Biochemist: The target is a DUF4376 domain-containing protein from the Terrabacteria group, possibly just one domain of it: MDINSIKGLVPVERKLLTSGFASLDMIEKNQLVSQIAKKEGKMYYEITEDYILEYHKNLKIDVLSQMCNEAIINGFTASNGHTYRTNRDDQINMMGKKIELMEDASITTVAWKTEDVGYIDHTREEWLQVYKESFEHKETNLLKYNTLKQQVRDAQTHEEVLAVSWE

The starting minibinder is: MTIEELKEKLREMAKEMKEKGASDKAWREFRKTLAELAEKSKEEGLEGMSPEEFEEFEEELFK

Co-folded model of the target and the binder:
């Protein structure tokens, strides 16, 4: 997922996030400040340079949050070599199956859809490993987001904010 | 400087940035001068610029 696919951004915000504050011409810089002022109920001249930097940080954090969510929901490749869907419904269904397995030891085989070859039978143990890895996939992405968010918060320049990337 | 003198200075700064690019230094000086205009306007009370006049002036600068 790239910044161009992130929703809720006006053109100047998108350029700020892709190319940096220094890349904005006079008109674009003033459009950004005017939009900030409007959102805050302030006059243009009341928006300080520190406030513009904080706005850039907040936009970046929101973009990173959306990228984290997309990484979580767009699936993963498990150690068995198969690819699995992990959208919200998939996560709910996986939890339901795990609960069923915990409650019924007689279940030894789980049919589950892979994205690479379709439905296949998994042993109970193989499927529980896939489930464990699906949860680790989510946790890894959340920890990555938290690390990047802190890097954005620690940034002192627009260029440092720009340099923080999901990839 | 008077309100009108500050306005003319800002017009020149905006023109220069449009022609030569908005370096960080030029951008900061422009915003500092705009803050000076706002302070001068507050000092002059009723004879200063209204919020609407500021908005119209800002739009003029950004054309």
């Amino acid at each position: 997922m790239d910044i161009n696919s992130i929703k809720g951004l006006v053109p100047v915000e998108r350029k700020l996030l892709t190319s940096g504050f220094a890349s904005l011409d006079m008109i674009e810089k003033n459009q950004l400040v005017s939009q900030i002022a409007k959102k805050e109920g302030k006059m243009y001249y009341e928006i300080t340079e520190d406030y513009i930097l904080e706005y850039h940080k907040n936009l970046k954090i929101d973009v990173l949050s959306q990228m984290c969510n997309e990484a979580i929901i767009n699936g993963f490749t498990a150690s068995n070599g198969h690819t699995y869907r992990t959208n919200r419904d998939d996560q709910i269904n996986m939890m339901g199956k795990k609960i069923e397995l915990m409650e019924d030891a007689s279940i030894t085989t789980v049919a589950w859809k892979t994205e690479d070859v379709g439905y296949i039978d998994h042993t109970r143990e193989e499927w529980l490993q896939v489930y464990k890895e699906s949860f680790e996939h989510k946790e890894t992405n959340l920890l990555k987001y938290n690390t990047l968010k802190q890097q954005v918060r620690d940034a002192q320049t627009h260029e440092e904010v720009l340099a923080v990337s999901w990839e | 400087m008077t309100i009108e003198e500050l306005k003319e200075k800002l017009r020149e700064m905006a023109k220069e940035m449009k022609e030569k690019g908005a370096s960080d230094k030029a951008w900061r000086e422009f915003r500092k001068t705009l803050a000076e205009l706002a302070e001068k306007s507050k000092e002059e009370g009723l004879e200063g610029m209204s919020p609407e006049e500021f908005e119209e002036f800002e739009e003029e600068l950004f054309k």

Structural biologist: Every structure and outcome here is a prediction, and none rests on measured binding.

Biochemist: Call the best design so far the reference. If it acquires A38S, which way does predicted binding move?

Structural biologist: Probably nowhere; the prediction stays about flat. This adds a hydroxyl in the binder's second helix, but neither version has a reliable docking position, so I cannot assign it a partner.

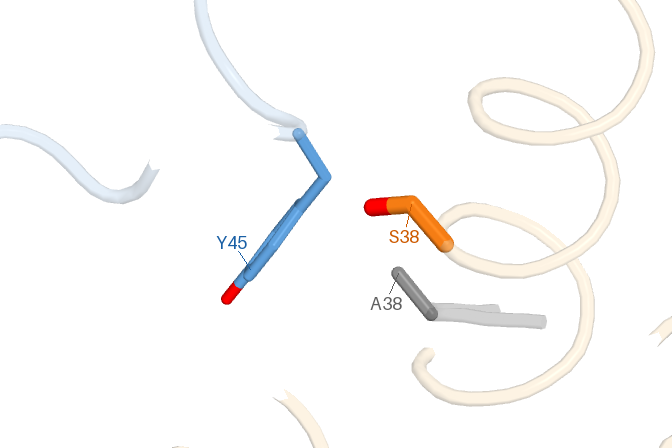
A38S near target Y45, with the old side chain gray, the new one orange and target residues blue. Throughout, dashed lines are the polar contacts of just the one model drawn; the text goes by what most predictions agree on, which may be fewer bonds.

Biochemist: If F30T were the only difference, would modelled binding remain the same?

Structural biologist: Yes, roughly, by prediction. An aromatic ring in the second helix gives way to a small polar side chain, and the placement stays uncertain.

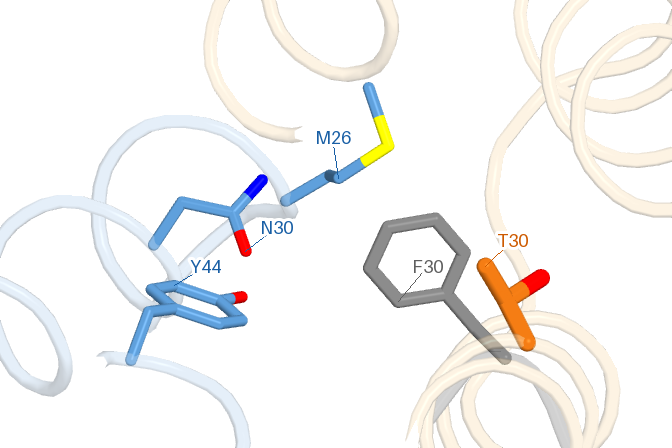
F30T with target M26, N30 and Y44.

Biochemist: Is weaker binding predicted with M17V?

Structural biologist: No, comparable binding is predicted. Valine puts a shorter, branched hydrophobe in the first helix, with no settled complex before or after.

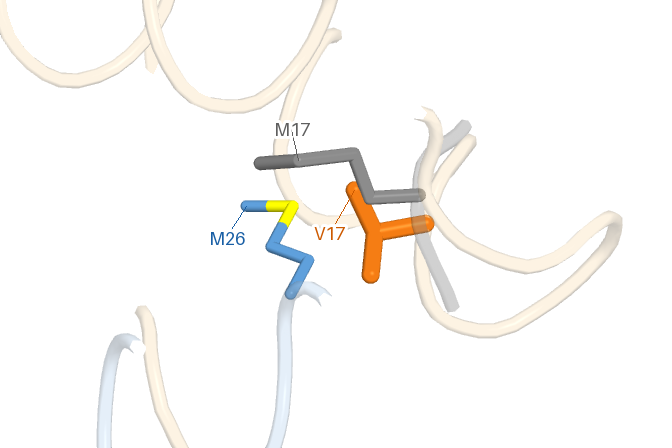
M17V beside target M26, with the old binder overlaid on the new pose.

Biochemist: Does A22R improve predicted binding?

Structural biologist: No, it is predicted to be roughly neutral. A long, positive side chain in the loop after the first helix finds no dependable partner.

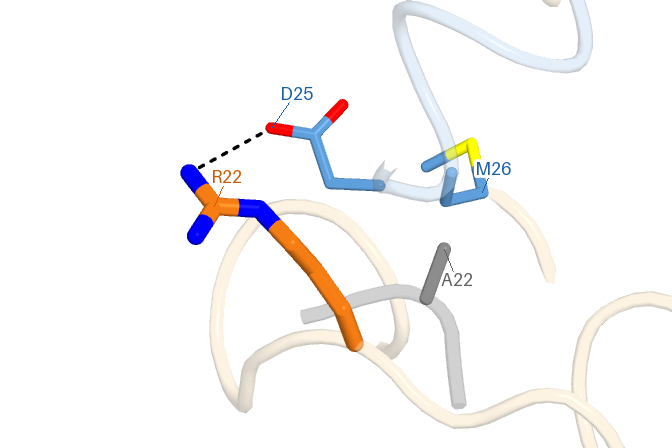
A22R with target D25 and M26, the old binder superimposed on the new pose.

Biochemist: True or false: with F62W, the binder is no longer predicted to bind as well.

Structural biologist: False; it is modelled to bind about as well. A larger ring at the end of the third helix leaves the docking unresolved.

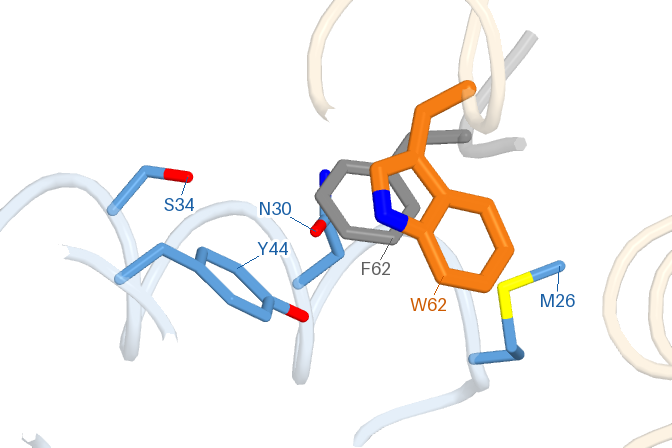
F62W with target M26, N30, S34 and Y44.

Biochemist: Would you expect R31A to help the binder engage?

Structural biologist: No, it is expected to hinder engagement. The second helix loses both reach and a positive charge, though without a trustworthy pose I cannot name a lost contact.

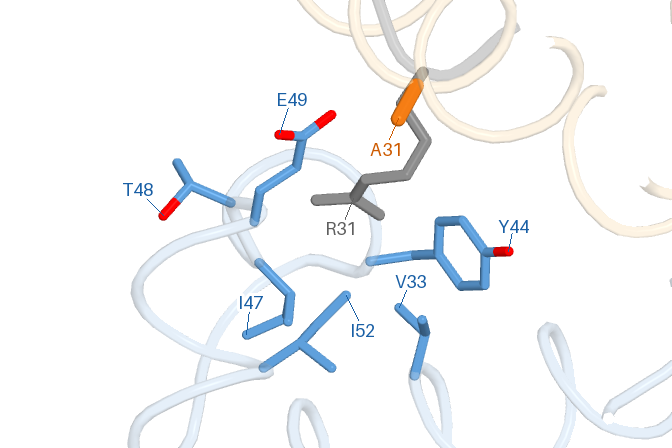
R31A with target V33, Y44, I47, T48, E49 and I52.

Biochemist: Suppose the reference acquires P51A. Where does computed binding go?

Structural biologist: The prediction hardly moves. Alanine frees the backbone from proline's ring early in the third helix, but the binder still has no definite seat.

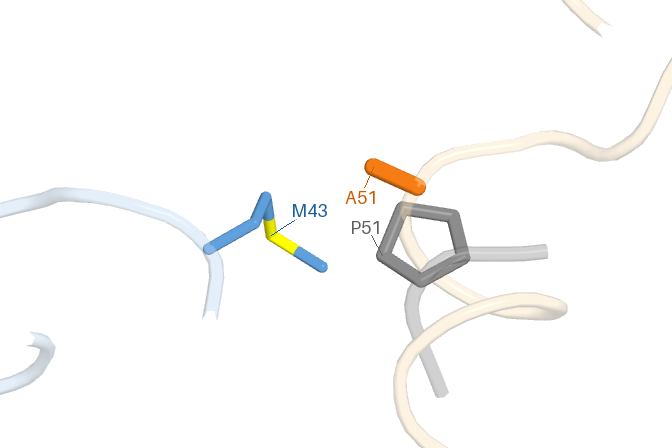
P51A near target M43.

Biochemist: With M17S/W27E/F62Y as the only differences, would modelled binding hold steady?

Structural biologist: No, it is predicted to decrease. Each helix gains a more polar residue. Lost hydrophobic surface may matter, but the docking is uncertain and no single change can be blamed.

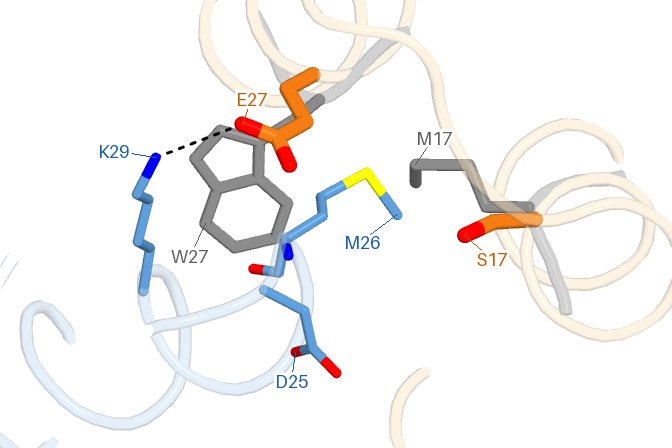
W27E and M17S with target D25, M26 and K29, the old binder overlaid on the new pose.

Biochemist: Is A22Y/P51L/F62H expected to bind less well than the reference?

Structural biologist: Yes, weaker binding is predicted. The loop gains a ring, and the third helix gains a leucine and a more polar ring near its end. No dependable contacts explain the decline.

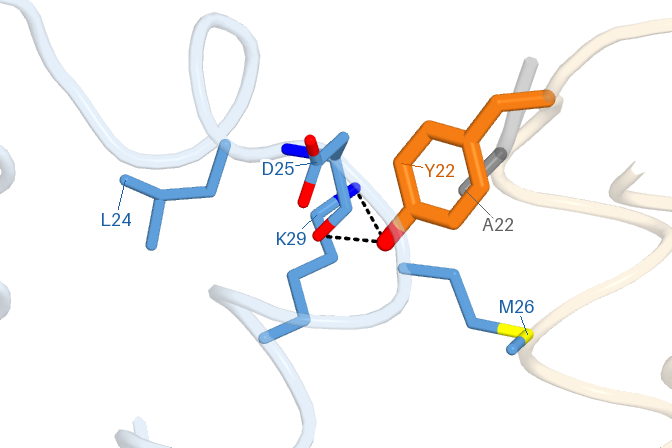
A22Y with target L24, D25, M26 and K29.

Biochemist: Does R31E improve computed binding?

Structural biologist: No, predicted binding worsens, again without a credible pose. Reversing this charge and removing it both hurt, which suggests arginine offers something useful. The starting design remains the reference.

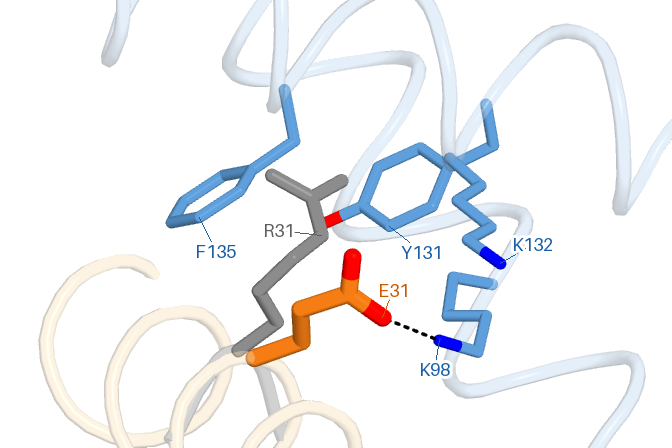
R31E with target K98, Y131, K132 and F135, the old binder superimposed on the new pose.

Biochemist: True or false: with A35R, the binder is expected to bind less well.

Structural biologist: False; it is predicted to bind far better, and a defined complex emerges. From the second helix, R35 brushes target Y45, I47, T48 and E49. Its reach and positive charge may suit the area around acidic E49, though such light contacts hardly explain so large a gain. A35R joins the reference.

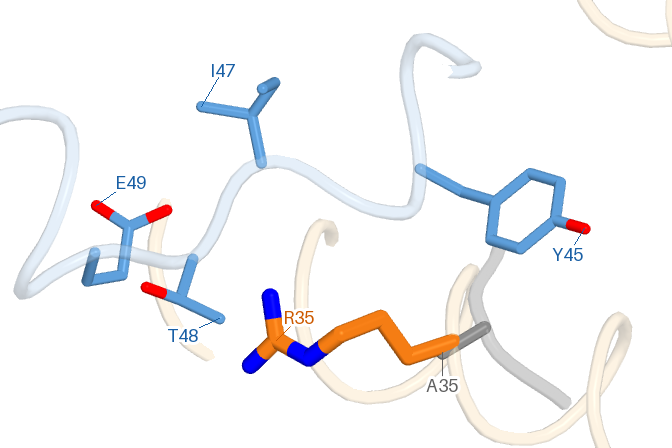
A35R with target Y45, I47, T48 and E49.

Biochemist: Would you expect A14I/P51D/E58I to help?

Structural biologist: Yes, predicted binding improves. In the first helix, A14 only grazes target M26, whereas I14 nestles against it. In the third, P51 has no lasting contact, while D51 rests against target M43, and I58 keeps glutamate's contact with target Y44. Both isoleucines plausibly suit their hydrophobic partners, but the credit cannot be divided.

Elsewhere, binder R31 shifts its packing from target Y44 to V33, binder W27 leaves target N30, and binder F62 leaves target Y44. All three changes carry forward.

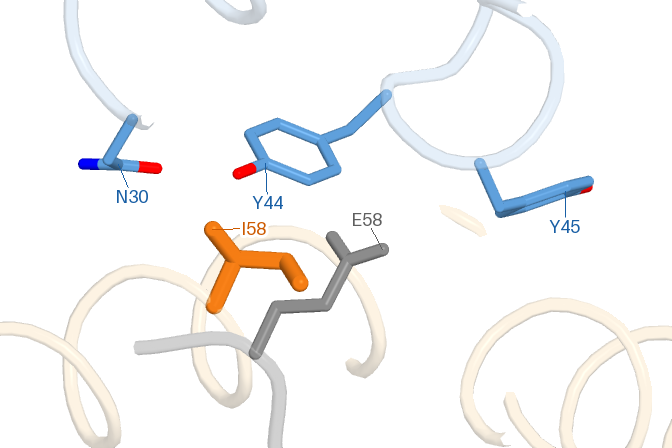
E58I with target N30, Y44 and Y45.

Biochemist: If the reference now acquires R31K, which way does modelled binding move?

Structural biologist: Sharply downward, the prediction says. R31 lies against target V33, hydrogen-bonds to the backbone of I47 and forms a salt bridge with E49. K31 holds no steady contact, and the binder docks differently. Charge alone seems insufficient; lysine's amine may be unable to reproduce the bonding of arginine's broad guanidinium group.

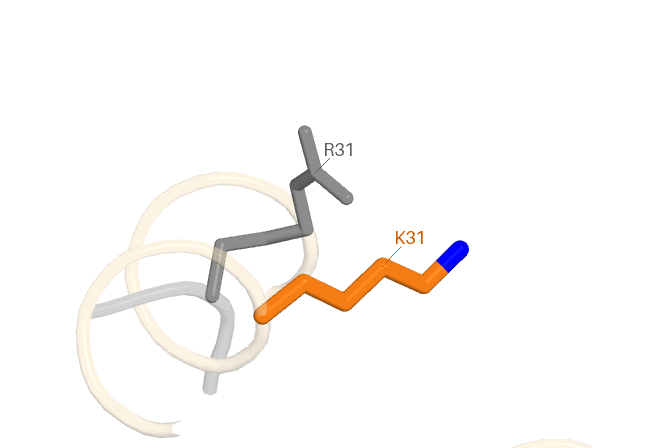
R31K, with the old binder overlaid on the new pose and no target residue near enough to draw.

Biochemist: If R31M were the only difference, would computed binding remain the same?

Structural biologist: No, it is predicted to increase. Methionine gives up arginine's contacts and settles against target Y44, where a flexible, sulfur-containing chain can fit an aromatic ring without burying a charge. Binder D24 also gains packing with target F21 and A22 and a salt bridge to K29, so part of the benefit may be indirect. R31M is kept.

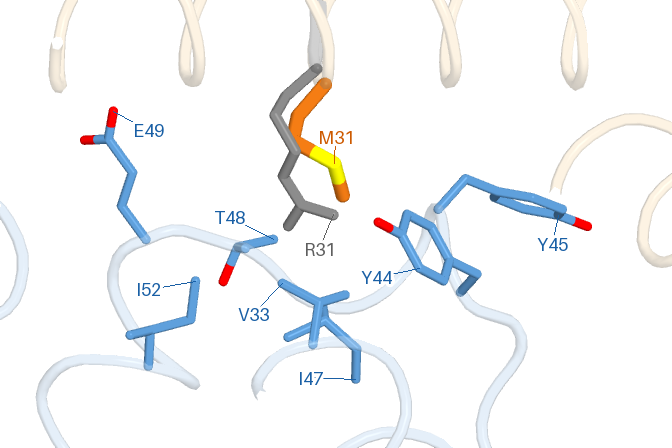
R31M with target V33, Y44, Y45, I47, T48, E49 and I52.

Biochemist: Is weaker binding predicted with R28A?

Structural biologist: No, better binding is predicted. In the second helix, R28 touches target E49 and forms a salt bridge with it. A28 keeps the touch, and binder R35 takes over the salt bridge. Perhaps the arginines compete for one carboxylate, and R35 is better placed. R28A enters the reference.

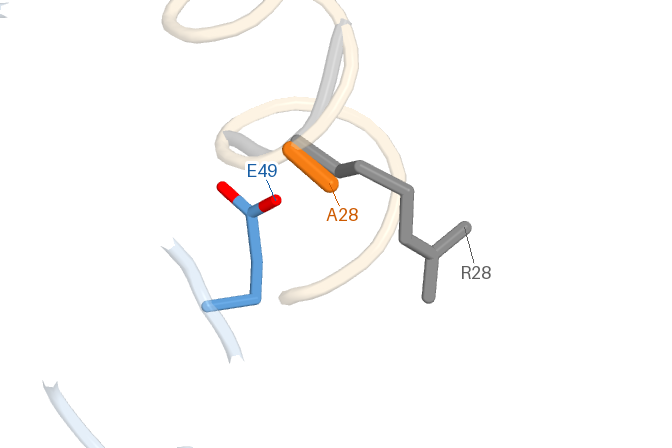
R28A beside target E49.

Biochemist: Does M31V improve modelled binding?

Structural biologist: No, predicted binding is far worse. M31 leans on target Y44, but with V31 the whole complex becomes uncertain. Valine is hydrophobic too, yet probably too short, and its branching suits a helix poorly. Taken together, the variants suggest that position 31 needs reach plus a suitable end group, either methionine's for packing or arginine's for polar bonds. M31 stays.

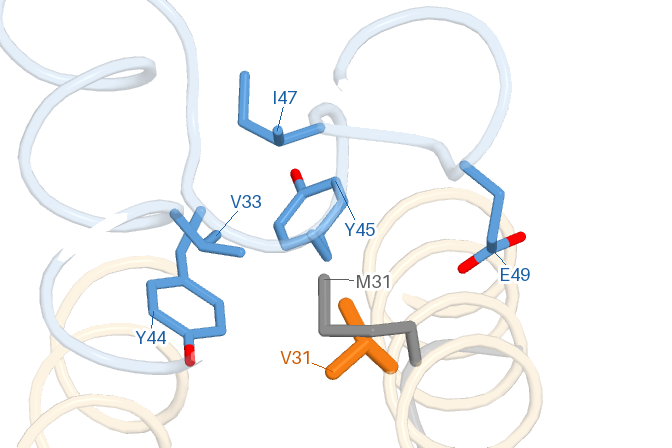
M31V with target V33, Y44, Y45, I47 and E49, the variant overlaid on the earlier design's pose.

Biochemist: Which design is best overall?

Structural biologist: The one carrying A14I/R28A/R31M/A35R/P51D/E58I, which has a confidently modelled interface and far better predicted binding than the start: MTIEELKEKLREMIKEMKEKGASDKAWAEFMKTLRELAEKSKEEGLEGMSDEEFEEFIEELFK

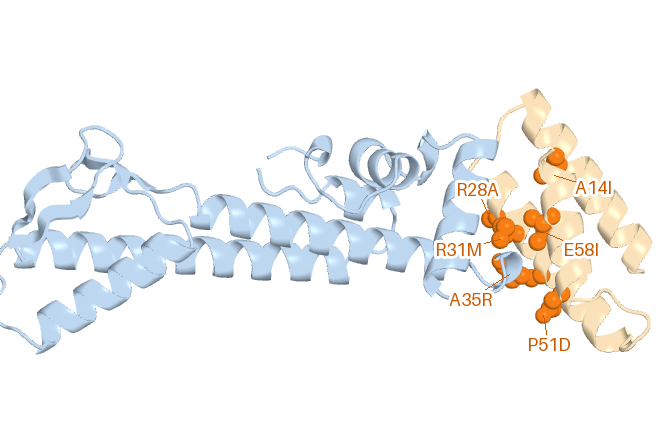
The final complex, with the target pale blue, the binder pale orange and side chains that differ from the start as orange spheres.

Biochemist: So what does this target want from a binder?

Structural biologist: The predictions favor hydrophobic cover with well-placed charges alongside. Target M26 is surrounded by binder I14, M17, K18, A22 and F62, the last also touching target N30. The large ring of binder W27 spans target F21, K29, N30 and V33. Target Y44 takes the nonpolar side chains of binder M31, L34 and I58, while target Y45 meets binder L34, R35, A38 and F54. Binder D51 rests on target M43. Many of these positions are never varied alone, so their preferences are inferred from the structure.

For polar contacts, the models favor arginine at binder 35 pairing with target E49, a small alanine at 28 beside it, and aspartate at 24 pairing with target K29, which also hydrogen-bonds to the backbone of binder A22.

They disfavor keeping the extra arginine at 28, and both of the combinations M17S/W27E/F62Y and A22Y/P51L/F62H. Position 31 looks especially sensitive: the predictions favor methionine, then arginine, and argue against alanine, glutamate, lysine and valine.